# Antibody Fv design against an antibiotic biosynthesis monooxygenase

The target is an antibiotic biosynthesis monooxygenase from an Anaerolineales bacterium.

Target sequence: MYGTIAKVTAQPDKIEALRALAARLELAPGQIARYVYRMDANPQEYMLVAVFENRAAYQANATSPAQHKRFMELRSLLTADPEWHDGDIVDSQVQ

Starting Fv, numbered sequentially along each chain: VH: EVQLVESGGSVVQPGRALRLSCAASGITLSDYNMYWVRQAPGKGLEWLGVILSIGSKTYYADSVKGRFTISRDNSKNTLYLQMNSLRIEDTAVYYCAKSLGKNNPHSYEMAVWGQGTTVTVSS VL: QSVLTQPRSVSGSPGQSVTISCTGTSSDIIWADFVSWYQQHPGKAPKFMIYDGIKRPSGVPDRFSGSKSGNTASLIISGLQAEDEADYYCSSETDDGLVVFGGGTQLTVL

Here is the predicted structure of the unmutated complex.
């Protein structure tokens, strides 16, 4: 499995729009899971976690026109570009 | 300090091919989206294409799609533009540029530019 | 396929302010959020001046600023100086992840 942990900061007046966007997004092809954390220390700060079957599935989505369109909508709600932290998922346990 | 240096520009006849190089220093080139942009004499800037930091995915402007190919050699920290079937209207200064964002396939900004290399297509 | 429209030329006197507009014709109304501005002196490579419509990179004087409203972005140059005489280009992204440039604006400082 492969994925990213992305730090994003919402514009102060866009927090509800960001939550609405997250609620309507479906999983991309090859995506296993998505987690959206609102950070306790800063309610404008979110961690977006995406889990994909493998690196190829992640990269195919990340470079697709459909994902670029979704990114532009997300970015319009943020103060800056996300901080992307891509990597292999070397251990996971789920119910 | 980040520096980009283009080379390989020359005078060529229509229908010929030419390969341009863009040598990068101060960065790992594969971490960034890398762009080619040209400017014909007395004209504006024309975006030609990109090679993304992730997956080596490429996109091209319609004006050059099918004729131009962007690639990179990570071992040489060098970006390339292969230009085939050259036309008189391809006469321009060719610039390479680096995205602002690292490891971000959506970074659209051209933060650092090379000095340019000149291609002249004439008979 | 999208086009960014800039005025062909603008002029101002030293110490004045000028505004250069960049208007998209795409159906995507958020284009102004992704506008970058570049300054180009004759015979030189373009220089990165503004991004995200409003943000100034390190080393760019604060008399250069950006604004955005709807599908239009503006570059504002206050306190004009002789060295500001140059061509200015906007750029933005298409829905397909391509980049387009405006036609360029020649700024003359009189």
């Amino acid at each position: 499995m492969y994925g990213t942990i992305a730090k994003v900061t919402a514009q102060p007046d866009k927090i509800e729009a960001l939550r609405a966007l997250a609620a309507r997004l479906e999983l991309a092809p090859g995506q296993i899971a998505r987690y959206v954390y609102r950070m306790d220390a800063n309610p404008q700060e979110y961690m977006l976690v995406a889990v994909f079957e493998n690196r190829a599935a992640y990269q195919a989505n990340a470079t697709s026109p459909a994902q670029h369109k979704r990114f532009m909508e997300l970015r319009s709600l943020l103060t800056a570009d996300p901080e992307w932290h891509d990597g292999d998922i070397v251990d996971s346990q789920v119910q | 300090e980040v520096q980009l240096v283009e080379s390989g520009g020359s005078v060529v006849q229509p229908g010929r091919a030419l390969r341009l190089s863009c040598a990068a220093s101060g960065i790992t080139l594969s971490d960034y989206n890398m762009y080619w942009v040209r400017q014909a004499p007395g004209k504006g800037l024309e975006w030609l294409g990109v090679i993304l930091s992730i997956g080596s995915k490429t996109y091209y402007a319609d004006s050059v799609k099918g004729r131009f190919t962007i690639s990179r050699d990570n071992s040489k920290n060098t970006l390339y533009l292969q230009m085939n079937s050259l036309r008189i209207e391809d006469t321009a200064v060719y610039y390479c540029a680096k995205s602002l964002g690292k490891n971000n396939p959506h970074s659209y900004e051209m933060a650092v530019w090379g000095q340019g290399t000149t291609v002249t297509v004439s008979s | 396929q999208s086009v960014l429209t800039q005025p062909r030329s603008v002029s101002g006197s030293p110490g004045q302010s000028v505004t250069i507009s960049c208007t998209g014709t795409s159906s995507d109304i958020i284009w102004a959020d992704f506008v970058s501005w570049y300054q180009q002196h004759p015979g030189k490579a373009p220089k990165f001046m503004i991004y995200d419509g409003i943000k100034r990179p390190s080393g760019v004087p604060d008399r250069f600023s950006g604004s955005k409203s709807g599908n239009t972005a503006s570059l504002i140059i206050s306190g004009l100086q002789a060295e500001d005489e140059a061509d200015y280009y906007c750029s933005s992204e298409t829905d397909d992840g391509l980049v387009v440039f405006g036609g360029g604006t020649q700024l003359t400082v009189l």

All structures here are computed, and each effect on binding reflects a model's judgment of the interface rather than a measurement.

## CDR-H2 and CDR-L1

The first mutant, VH K57Y in CDR-H2, ranks worse than the starting design. The lysine packs against the target's T63 (residues without a VH or VL label are always the target's). With tyrosine the model finds no reliable pose, so the contacts cannot explain the loss.

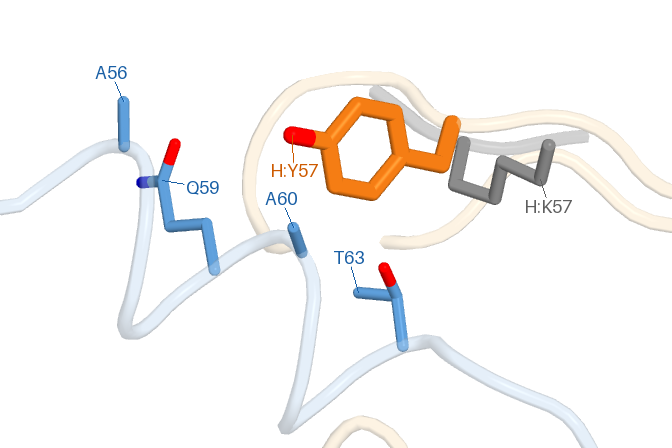
VH K57Y near target Q59, A60 and T63, with the old side chain in gray, the new one in orange and target residues in blue. Dashes in these pictures mark polar contacts in a single prediction; only those that persist from model to model count as bonds in the text.

Pairing VL D28P with VL D33Q in CDR-L1 leaves the ranking about level. VL D28 only grazes M72, and proline makes no lasting contact. The longer glutamine rests on S76, which VL D33 hardly reaches, while VL D52 is no longer near the like-charged D81. Neither swap is kept.

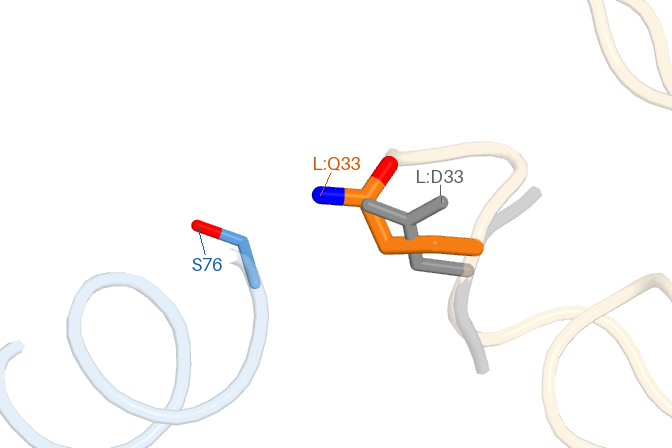
VL D33Q beside target S76.

## Loops facing the target's H68

VH H106E, in CDR-H3, makes little difference to predicted binding and is set aside. The histidine lies against Q67, H68 and F71 and hydrogen-bonds to H68. Glutamate keeps all of this except the Q67 contact, although VH P105 also slips off A62. A polar side chain that reaches H68 may matter more here than the ring itself.

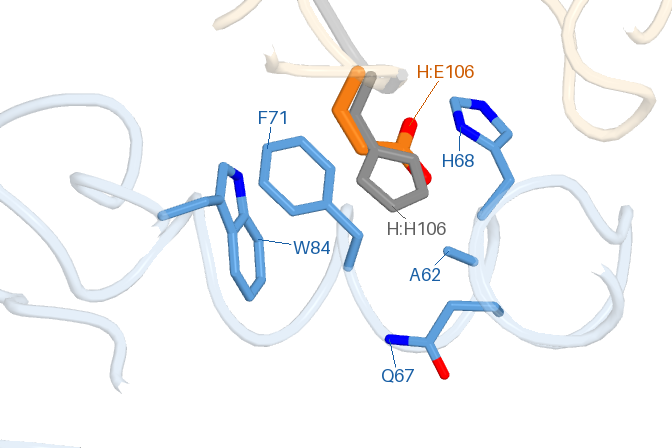
VH H106E among target Q67, H68 and F71.

VL G97F, in CDR-L3, comes out ahead in the prediction and becomes the best design so far. Glycine scarcely meets H68, whereas the phenyl ring lies across T63, S64, P65 and H68. VH Y59 also gains packing on P65, and VL E93 on M72. The ring probably covers surface that glycine leaves bare.

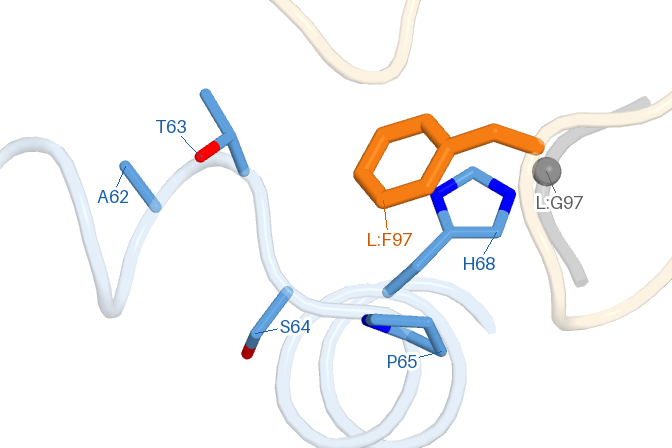
VL G97F beside target T63, S64, P65 and H68.

## CDR-L1 and CDR-L3

On this new background, VL F34L in CDR-L1 ranks about the same and is not adopted. Phenylalanine contacts M72 and R75, and leucine keeps only R75, while VL E93 picks up packing on H68. An aromatic ring seems dispensable here.

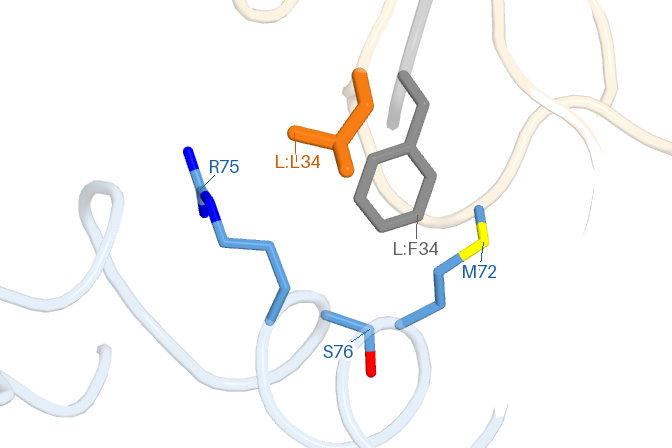
VL F34L near target M72 and R75.

The VL F97W mutant is less likely to bind, by the model. Tryptophan still covers T63, S64 and H68 and adds a hydrogen bond to the S64 backbone, but it gives up P65. VH Y59 loses P65 too, VH H106 loses Q67, and VL E93 loses M72. The larger ring may unsettle its neighbors more than the new bond repays.

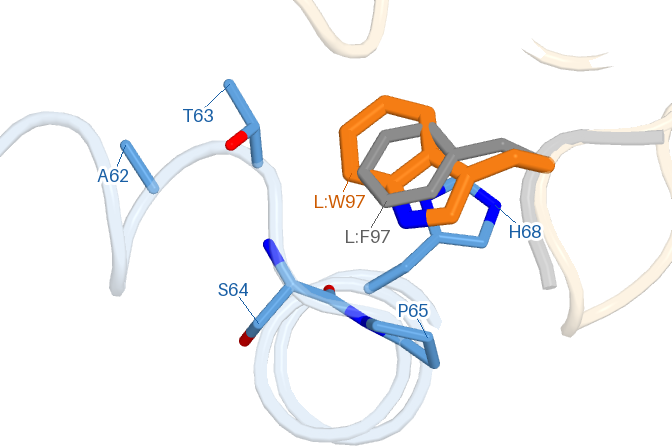
VL F97W against target T63, S64, P65 and H68.

VL F34P also ranks worse than the best design so far. Proline touches M72 and R75 just as phenylalanine does, so the direct contacts do not account for the result, though VL E93 leaves M72. Since leucine is tolerated, proline's constraint on the loop backbone is a plausible cause.

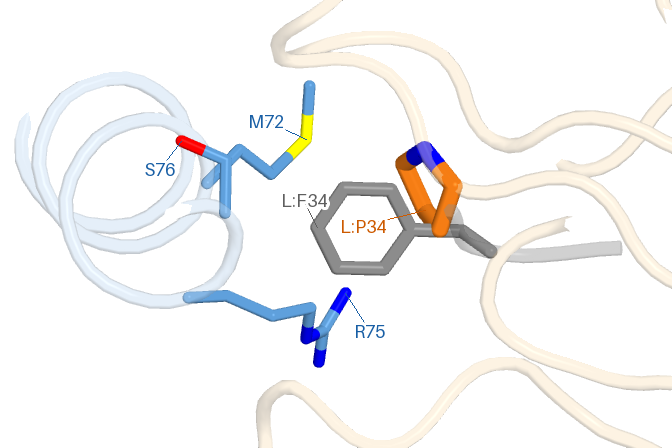
VL F34P next to target M72 and R75.

## Around the target's R75 and D81

Predicted binding is much stronger with VH Y108R in CDR-H3, and this mutant takes over as the best design so far. Tyrosine has no stable contact with the target, but arginine forms a salt bridge with D81. That charge pairing appears to outweigh both its closeness to the positive R75 and the loss of a backbone hydrogen bond from VL T94 to H68.

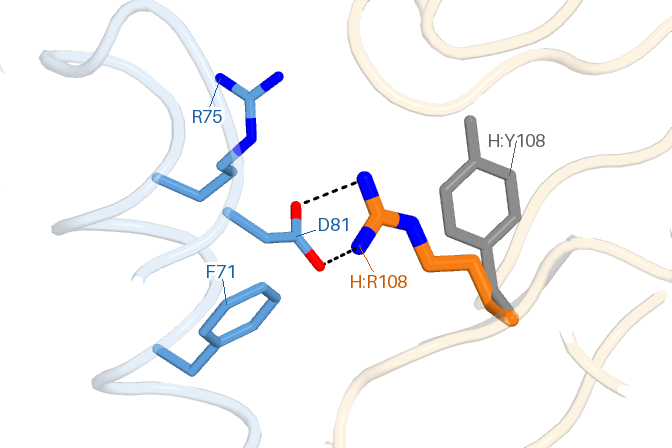
VH Y108R near target R75 and D81.

VL I30T in CDR-L1 is computed to be roughly neutral, so isoleucine stays. At this stage it leans on S76, while the smaller, polar threonine holds no regular contact. That bit of packing seems to contribute little.

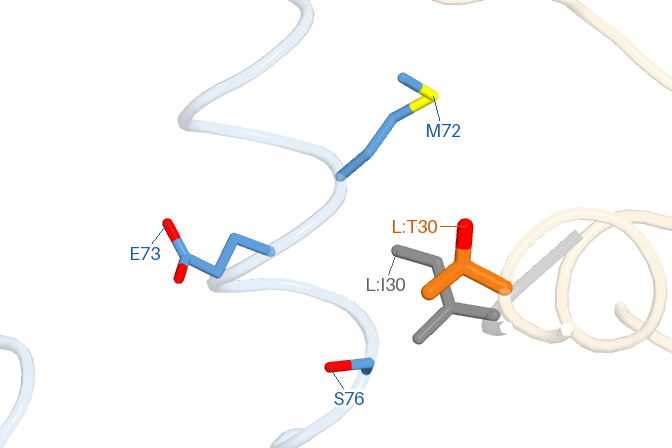
VL I30T near target M72 and S76.

VH P105L, in CDR-H3, falls far behind in the prediction. Proline only brushes A62, and leucine reaches A62, F71 and W84. However, VH N104 loses its hydrogen bond and packing with W84, and VH Y59 comes off P65. Proline may hold the loop in a shape that serves its neighbors, or leucine may crowd them out.

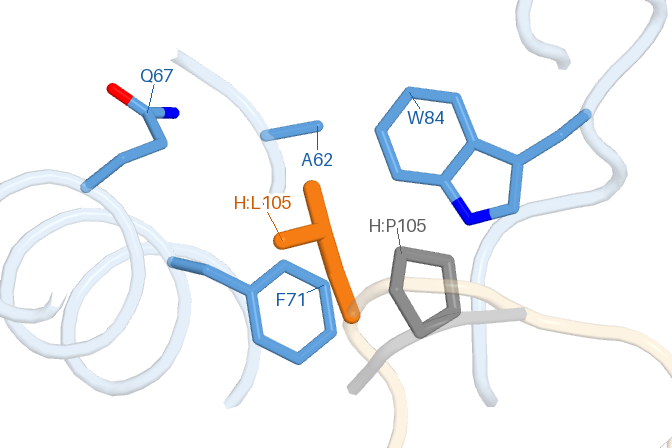
VH P105L among target A62, F71 and W84.

The model finds VL D52N in CDR-L2 strongly unfavorable. Aspartate forms a salt bridge with R75 while lying near the negative D81, and asparagine is only marginally in touch with either. The side chains are similar in size, which suggests that the charge is what counts and that attraction to R75 outweighs repulsion from D81.

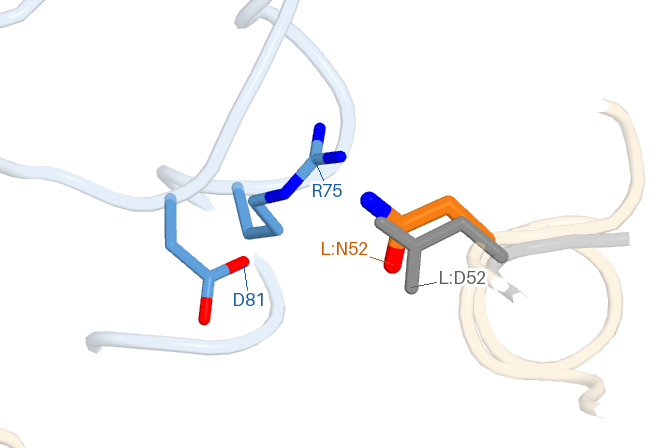
VL D52N with target R75 and D81.

## Along the target's Q59 to K69 stretch

The double mutant VH S53N with VL D96S ranks better, and both swaps are carried forward. VH position 53, in CDR-H2, makes no persistent contact with either side chain. In CDR-L3, VL D96 simply rests on P65, whereas serine also hydrogen-bonds to the P65 backbone and packs on H68. VL E93 gains packing on H68 as VL D95 leaves K69. The new contacts cluster around the serine, but neither swap is tested alone, so the credit belongs to the pair.

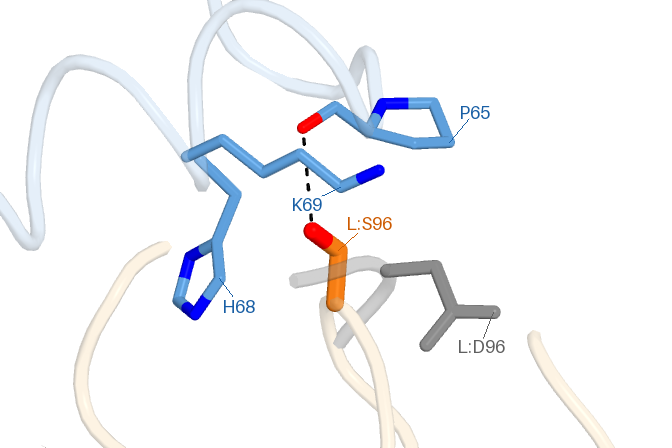
VL D96S beside target P65, H68 and K69.

Reverting with VL F97G makes predicted binding far weaker. The ring's coverage of T63, S64, P65 and H68 shrinks to a faint touch on H68. VH R108 also shifts onto H68 and loses its salt bridge with D81, so the phenylalanine may help position the Fv as a whole.

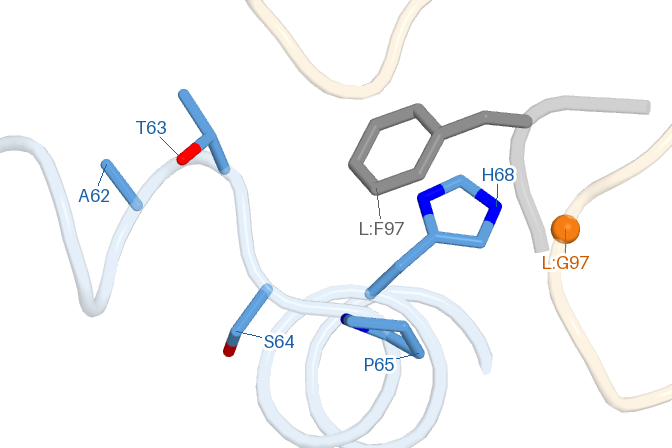
VL F97G near target T63, S64, P65 and H68.

VH L52H in CDR-H2 ranks much worse. Both side chains pack on T63, but with histidine present, VL S96 loses its bond to the P65 backbone and its contact with H68, while VL D95 returns to K69. A flat, polar ring may fit this spot less well than leucine, with effects that spread to CDR-L3.

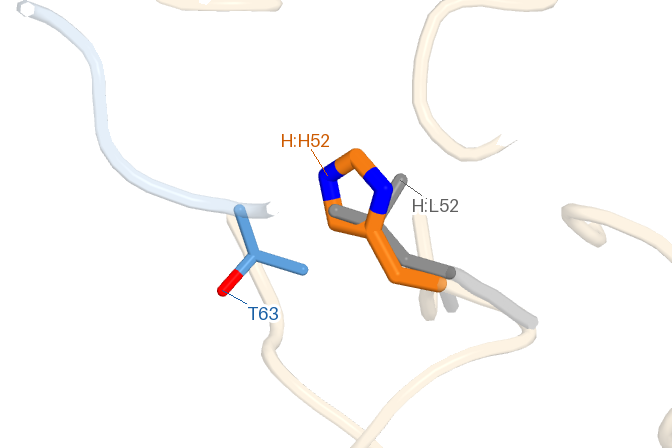
VH L52H against target T63.

VH G55I, in the same loop, comes out behind in the prediction. Glycine just skims Q59, isoleucine packs on Q59 and T63, and VL F34 gains S76. Added contact does not explain a loss, though a bulky, branched side chain could strain the loop.

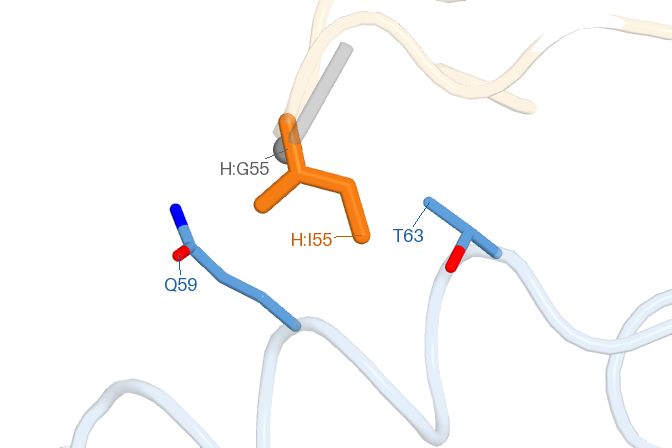
VH G55I beside target Q59 and T63.

## The heavy-chain loops and CDR-L1

With VH R108S, the Fv is far less likely to bind, by the model. Serine has no lasting target contact, so the salt bridge to D81 disappears, and VL S96 also loses its hydrogen bond to P65. Both serine and tyrosine trail arginine by a wide margin, which points to a need for a long, positive side chain.

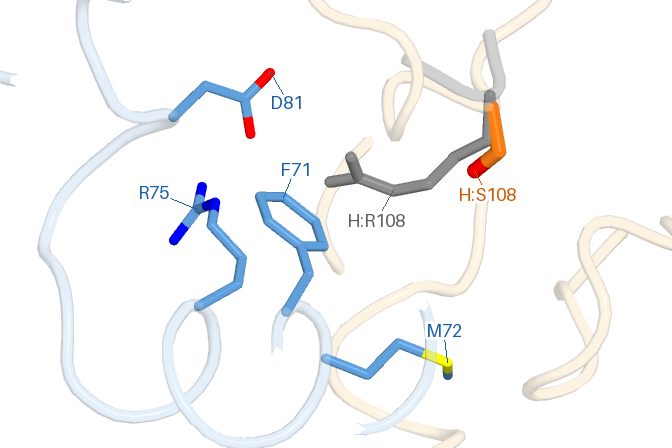
VH R108S near target R75 and D81.

Combining VH G55A with VL I30V leaves the prediction essentially unchanged, and neither is retained. Alanine settles against Q59, which glycine hardly touches. Valine grazes M72, while VL I30 by now has no consistent contact. These small adjustments at the edges bring no apparent benefit together.

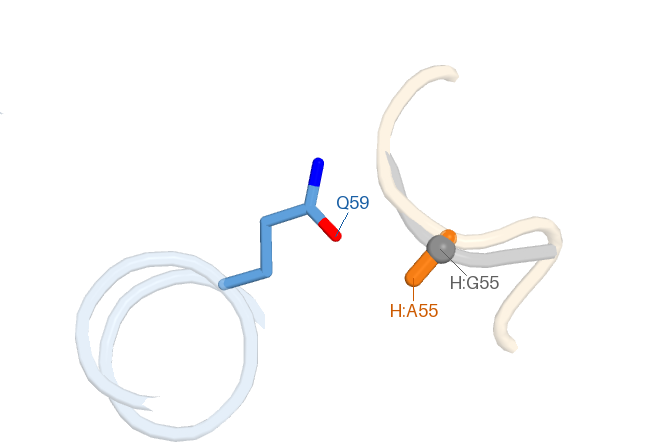
VH G55A next to target Q59.

## The whole complex

The best design overall carries VH S53N, VH Y108R, VL D96S and VL G97F. It ranks far better than the start, and the model is confident in its interface.

Final sequence: VH: EVQLVESGGSVVQPGRALRLSCAASGITLSDYNMYWVRQAPGKGLEWLGVILNIGSKTYYADSVKGRFTISRDNSKNTLYLQMNSLRIEDTAVYYCAKSLGKNNPHSREMAVWGQGTTVTVSS VL: QSVLTQPRSVSGSPGQSVTISCTGTSSDIIWADFVSWYQQHPGKAPKFMIYDGIKRPSGVPDRFSGSKSGNTASLIISGLQAEDEADYYCSSETDSFLVVFGGGTQLTVL

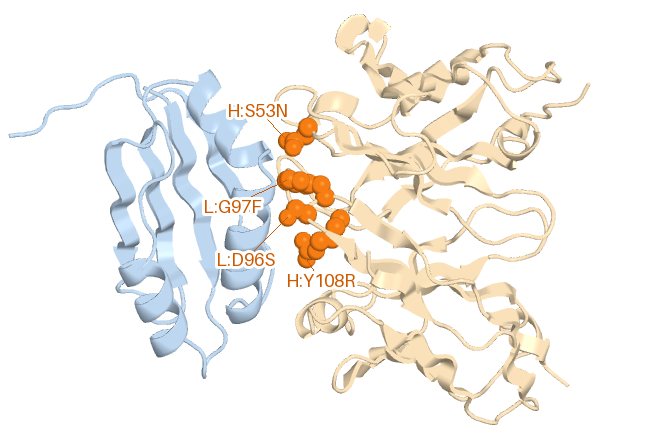
The final complex, with the target in pale blue, the Fv in pale orange and side chains that differ from the start as orange spheres.

## What the target wants

At R75 and D81, the predictions favor complementary charges: aspartate at VL 52 for R75 and arginine at VH 108 for D81. Replacing either with the neutral residues tried is very costly, even though each sits near a like charge.

From T63 to H68, they favor close packing. Phenylalanine suits VL 97 better than glycine or tryptophan, and leucine suits VH 52 better than histidine. Serine at VL 96, accompanied by VH N53, bonds to the P65 backbone, and VH Y59 bonds to that of T63. VH 106 can reach H68 with histidine or glutamate, while VH P105 seems to support VH N104 against W84.

CDR-L1, facing M72 and S76, is more forgiving, accepting leucine at VL 34 and threonine at VL 30. The predictions argue against proline at VL 34, tyrosine at VH 57, isoleucine at VH 55 and leucine at VH 105. Extra contact from a larger side chain is not enough, especially when neighboring residues lose theirs.